Shaping a nanobody against Enterocin A Immunity

The starting design was a 125-residue nanobody that lay against a mostly helical face of Enterocin A Immunity from Leuconostoc fallax, chiefly through its third binding loop, CDR3. All structures and binding outcomes here came from computation rather than experiment.

Target sequence: MNKKDTALFSAIDIAYNDPDVKDNADLARILLNSAKALENGVNRQTIKTKLNNAIVGYSLTHNMKLPAAIVKLHQIISPSAEFSRGIPAIGQWLSR

Starting nanobody: QVQLQESGGGLVQAGGSLRLSCAASGHTLNIHRMGWFRQAPGKEREFVGAINWRDGSTSYADSVKDRFTISRDNAKNTVYLEMNNLKPEDTAVYYCAAQILSGARMSDERTIAYWGQGTQVTVSS

Residues are numbered sequentially along each chain, not by an antibody scheme. The nanobody's Ile100 and Leu101 covered a patch including target Phe9, Tyr16, Leu32 and Ala35, flanked by hydrogen bonds to target Asp13, Asn17, Lys36 and Glu39. All mutations were in the nanobody, and each trial was compared with the working design, the best so far.

The first trial put threonine in place of Ser102, which hydrogen-bonded to target Asp13 and Asn17, and arginine in place of Ile112, which grazed target Leu32. The variant was predicted to bind much more weakly. It had no reliable pose, and this trial alone could not apportion the loss.

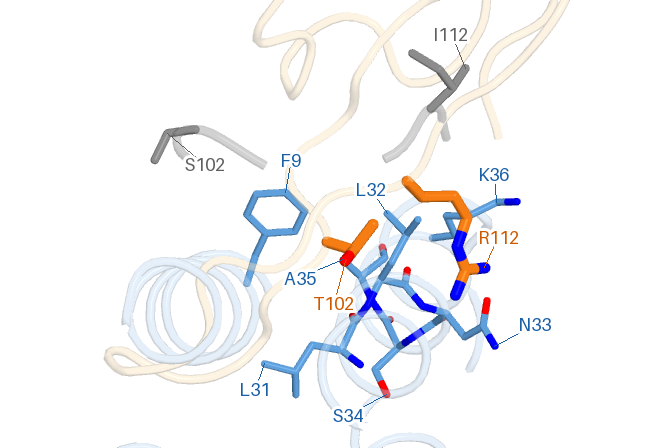
Thr102 and Arg112 overlaid on the earlier pose with target Phe9 and Leu31 to Lys36, showing old side chains in gray, new ones in orange and target residues in blue. Throughout, dashed lines are the polar contacts of just the one model drawn; the text goes by what most predictions agree on, which may be fewer bonds.

Next came threonine in place of Gln99, which made no lasting contact, and tyrosine in place of Arg110, which brushed target Ala25 and Leu32. Predicted to bind more tightly, this became the working design. Tyr110 lay against target Ala25 and Ala28 and hydrogen-bonded to the backbone of target Lys22. A flat ring plausibly suited those small residues, although Thr99 may have contributed indirectly.

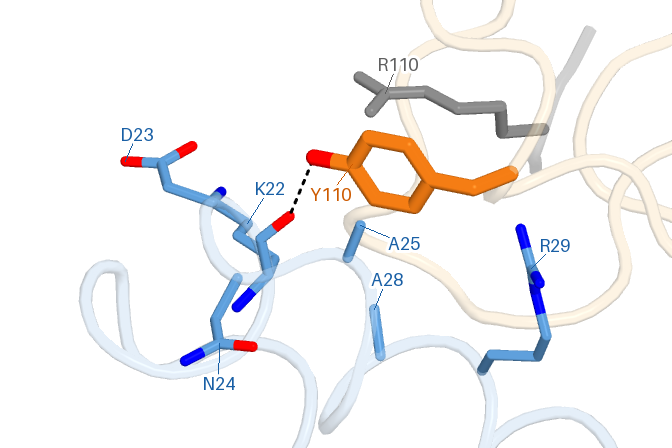
Tyrosine in place of Arg110, with target Lys22, Ala25, Ala28 and Arg29.

Tyrosine was then tried in place of Thr111, which lightly touched target Tyr16 and Leu32. The result was predicted to bind far more weakly. Tyr111 met target Tyr16 and Ala28 and bonded to the Lys22 backbone, while Tyr110 lost that bond, suggesting that the neighbouring rings competed for space.

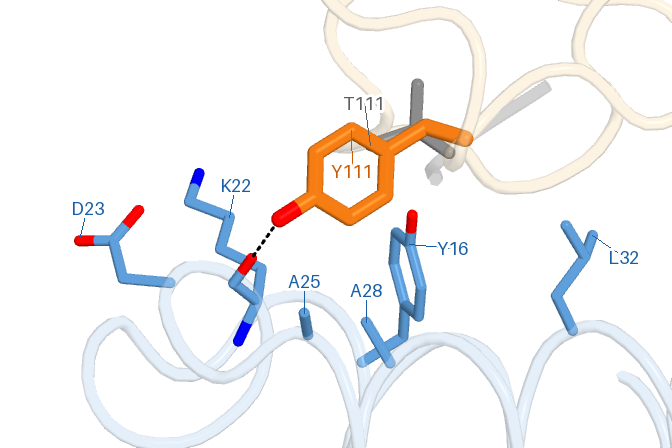
Tyrosine in place of Thr111, with target Tyr16, Lys22, Ala28 and Leu32.

One trial combined serine in place of Asn30, which contacted target Phe9 and Glu39, with glycine in place of Ser102, the partner of target Asp13 and Asn17. This pair was predicted to bind more weakly. Ser30 still bonded to Glu39 but left Phe9, and Gly102 kept only its backbone bond to Asp13. Either truncation could have been responsible.

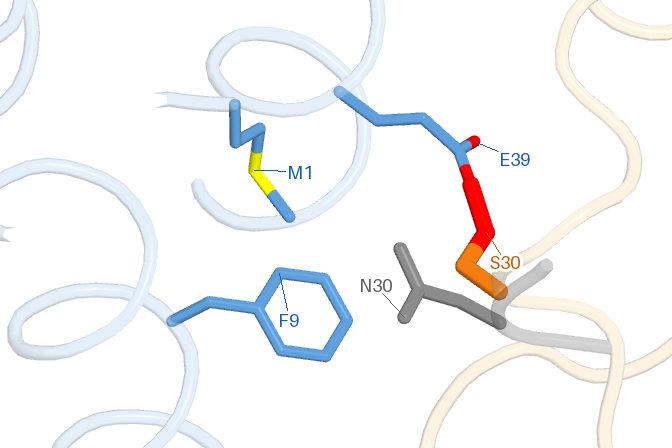
Serine in place of Asn30, with target Met1, Phe9 and Glu39.

Prolines were introduced in place of Ala104, which rested on target Tyr16, and Ile112, at the edge of target Leu32. The nanobody was predicted to bind much more weakly, and no dependable pose emerged. Proline restricts the backbone and removes its amide hydrogen, so either mutation might have distorted CDR3.

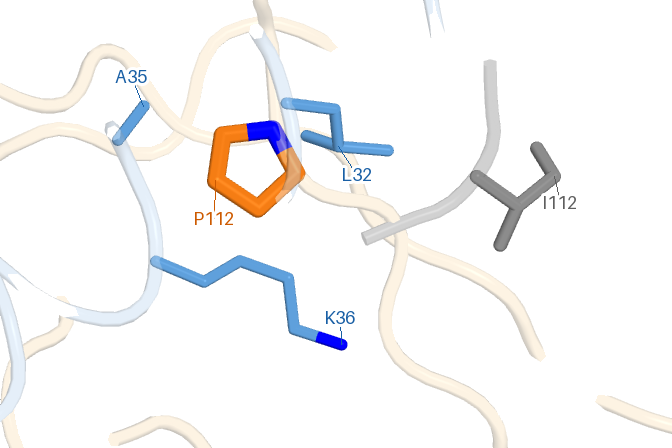
Proline in place of Ile112, overlaid on the earlier pose with target Leu32, Ala35 and Lys36.

With asparagine in place of His27, a CDR1 residue that skimmed target Glu39, predicted binding was essentially unchanged. Asn27 made the same faint contact, so little seemed to depend on it. His27 was retained.

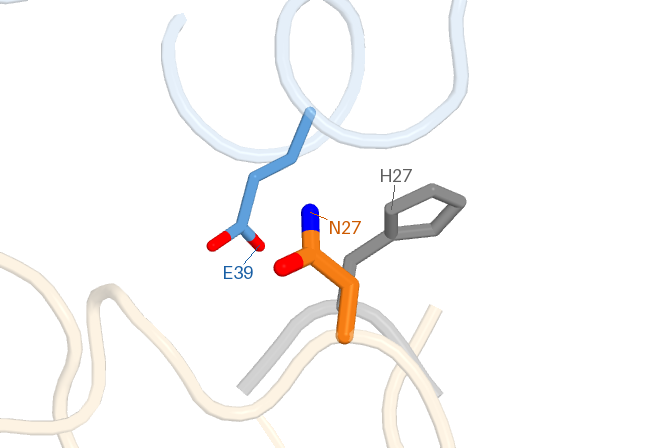
Asparagine in place of His27, with target Glu39.

The following trial placed proline in place of Ala113, which sat against target Lys36 and bonded to it through the backbone. This design was predicted to bind far more weakly. Pro113 preserved those contacts and reached target Leu32, but the nanobody's Ile100 lost touch with Leu32. The ring may have displaced a more valuable contact.

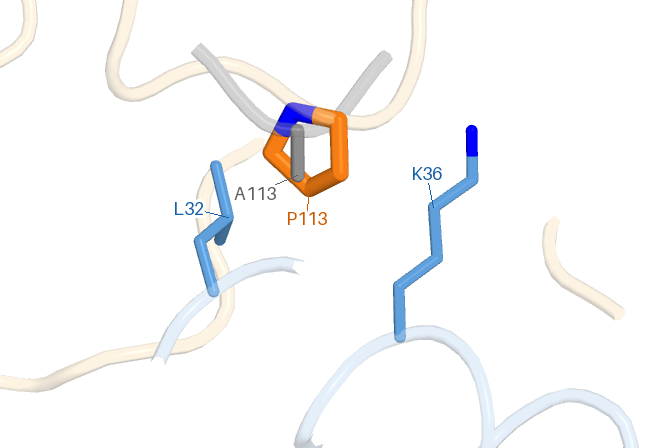
Proline in place of Ala113, with target Leu32 and Lys36.

Glycine in place of Ile100, which covered target Leu32, Ala35, Lys36 and Glu39, was paired with isoleucine in place of Thr111, beside target Tyr16 and Leu32. Together they were predicted to bind much more weakly, with no credible pose. Removing a central hydrophobic side chain was a likely cause, though added bulk at 111 could also have mattered.

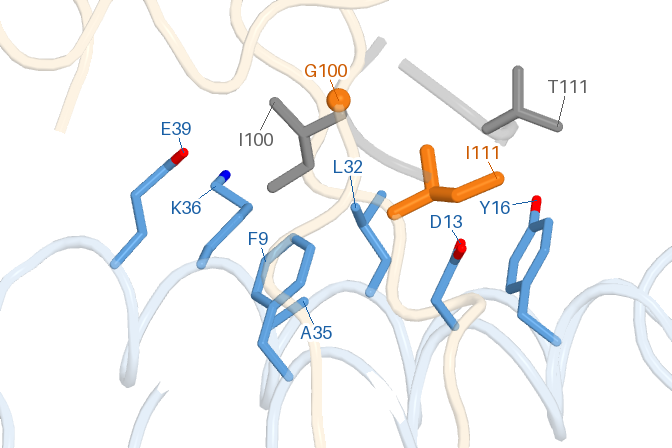
Gly100 and Ile111 overlaid on the earlier pose, with target Tyr16, Leu32, Ala35, Lys36 and Glu39.

Glutamine was also tested in place of Ala113, the partner of target Lys36. The variant was predicted to bind far more weakly. Gln113 lost the backbone bond and only grazed target Leu32 and Lys36, while the nanobody's Ile100 came away from both. As with proline, a larger residue here apparently disturbed Ile100.

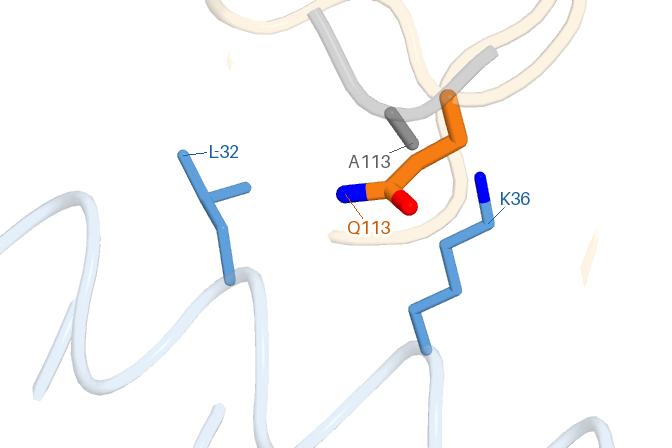
Glutamine in place of Ala113, with target Leu32 and Lys36.

Two residues without steady target contacts were changed next, with methionine in place of Trp53 and arginine in place of Ser107. The combination was predicted to bind more tightly and was carried forward. Neither new residue engaged the target, so direct contacts did not explain the gain. Elsewhere, the nanobody's Leu101 reached target Ala35, and its Arg105 no longer sat close to the like charge of target Lys22, hinting at a loop adjustment.

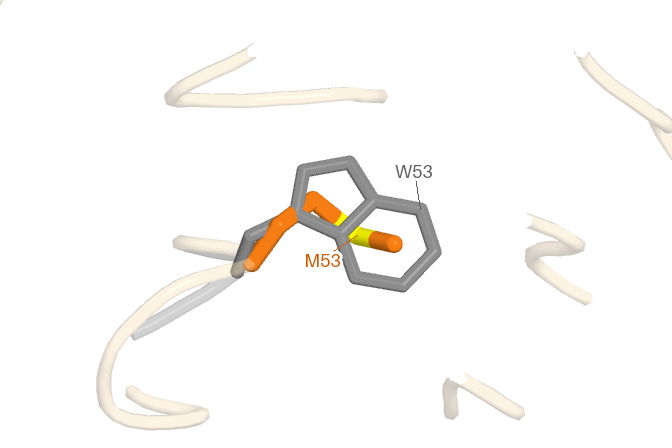
Methionine in place of Trp53, with no target residue near enough to draw.

Alanine was put in place of Thr111, still in light contact with target Tyr16 and Leu32. This variant, predicted to bind more tightly, became the working design. Ala111 touched the same residues just as lightly, but the nanobody's Arg105 now leaned on target Lys22, and its Tyr110 on target Arg29. A smaller residue probably let its neighbours settle, consistent with the poor showing of bulkier ones.

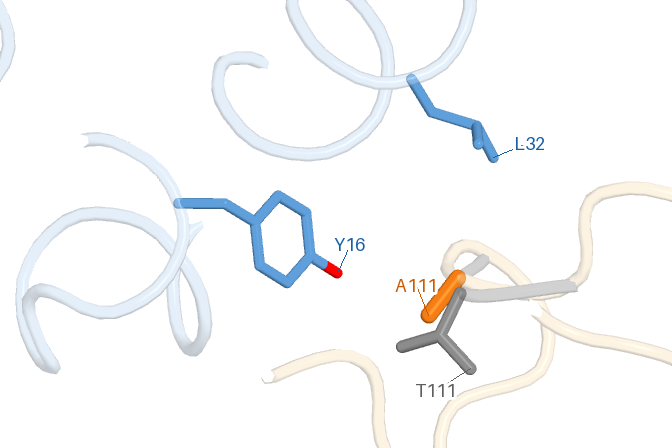
Alanine in place of Thr111, with target Tyr16 and Leu32.

Another trial used histidine in place of Leu101, which contacted target Phe9, Asp13, Tyr16, Leu32 and Ala35, and isoleucine in place of Gly103, whose backbone bonded to target Asn17. The design was predicted to bind much more weakly and could not be placed reliably. Polarity in the hydrophobic patch or crowding at the glycine could each account for this.

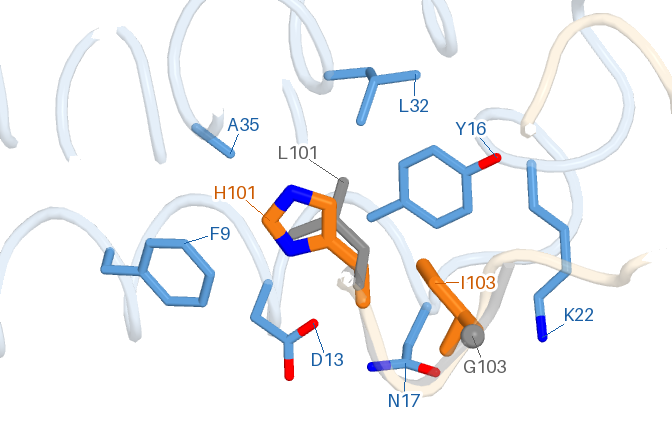
His101 and Ile103 overlaid on the earlier pose, with target Phe9, Asp13, Tyr16, Asn17 and Leu32.

Leucine in place of Asn30, which touched target Phe9 and bonded to target Glu39, left predicted binding about the same. Leu30 lay against target Met1 and Glu39, perhaps offsetting the lost hydrogen bond with nonpolar contact. It was not adopted.

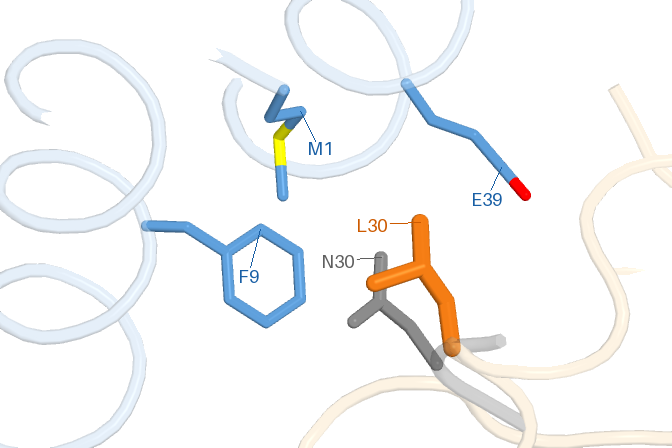
Leucine in place of Asn30, with target Met1, Phe9 and Glu39.

Threonine in place of Ser102, the partner of target Asp13 and Asn17, was then tried alone. It was predicted to bind about as tightly, and serine stayed. Thr102 kept both bonds to Asp13 but lost Asn17, suggesting that the aspartate mattered more. This also pointed to Arg112 as the likelier problem in the first trial, although the background had changed.

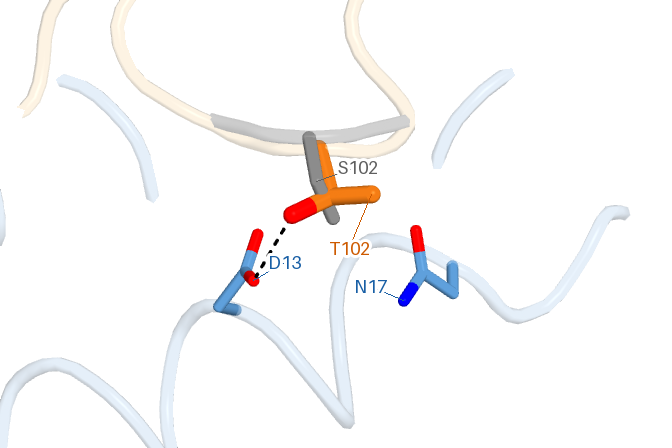
Threonine in place of Ser102, with target Asp13 and Asn17.

Leucine in place of Gly103, bonded to target Asn17, accompanied phenylalanine in place of Tyr114, which lay on target Lys36 and bonded to target Glu39. The pair was predicted to bind far more weakly, leaving no trustworthy pose. Bulk at 103 was again suspect, but so was the missing tyrosine hydroxyl.

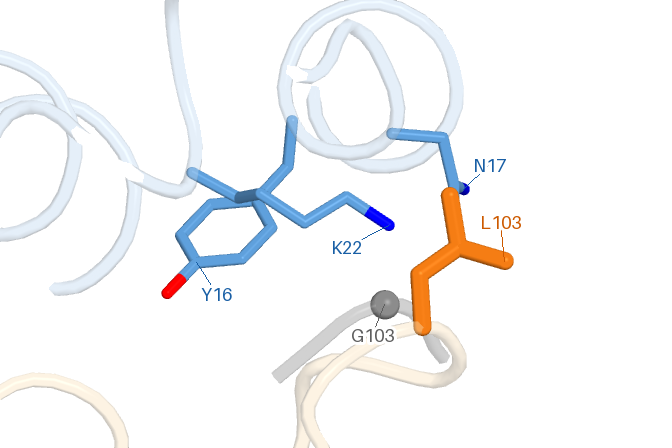
Leucine in place of Gly103, overlaid on the earlier pose with target Tyr16, Asn17 and Lys22.

Isoleucine in place of Leu101, on the target's hydrophobic patch, was combined with leucine in place of Ser102, bonded to target Asp13 and Asn17. This nanobody was predicted to bind much more weakly. Its pose shifted, neither new residue held a steady contact, and bonds to target Asn17 and Arg29 disappeared. Altered branching at 101, the lost hydroxyl at 102, or both may have dislodged the loop.

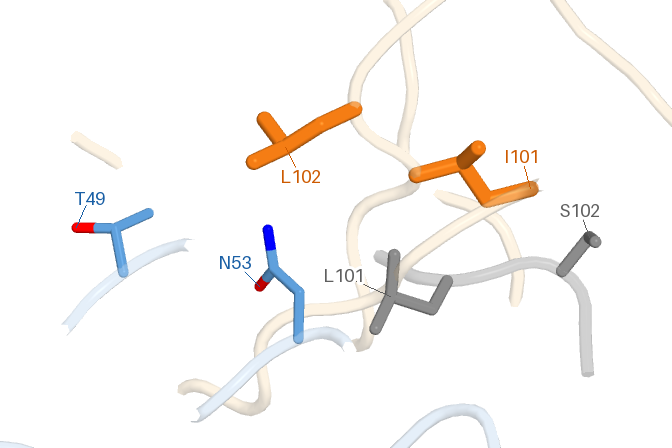
Ile101 and Leu102 with target Thr49 and Asn53, the old binder overlaid on the new pose.

The best design carried Met53, Thr99, Arg107, Tyr110 and Ala111. It was predicted to bind far more tightly than the starting nanobody, with a confidently modelled interface that included a salt bridge from its Arg105 to target Asp23.

Final nanobody: QVQLQESGGGLVQAGGSLRLSCAASGHTLNIHRMGWFRQAPGKEREFVGAINMRDGSTSYADSVKDRFTISRDNAKNTVYLEMNNLKPEDTAVYYCAATILSGARMRDEYAIAYWGQGTQVTVSS

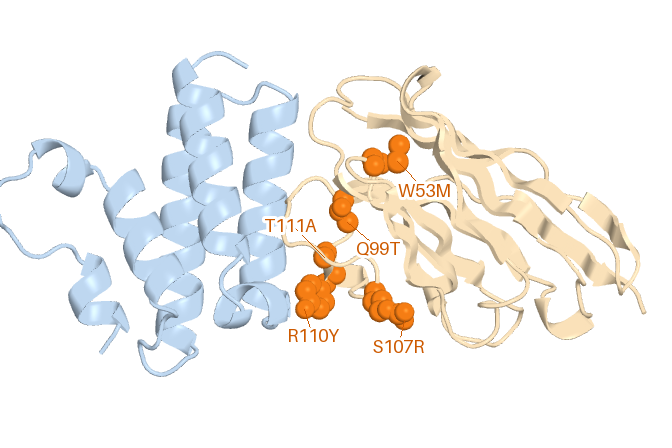
The final complex, with the target pale blue, the nanobody pale orange and mutated side chains as orange spheres.

For this target, the predictions favored a hydrophobic centre, with nanobody Ile100 and Leu101 covering target Phe9, Tyr16, Leu32 and Ala35. Around it they favored a small hydroxyl residue at 102 for target Asp13, tyrosine at 110 over target Ala25 and Ala28, and alanine at 111 and 113, where bulk appeared to disrupt neighbouring contacts. Gly103, Ile112 and Tyr114, which bonded to target Asn17, Arg29 and Glu39 respectively, seemed worth keeping, although they were mutated only in pairs. Nanobody positions 27 and 30 tolerated some change. The predictions argued against the prolines tried in CDR3, large residues at 111 or 113, and combinations that stripped or polarised the hydrophobic centre.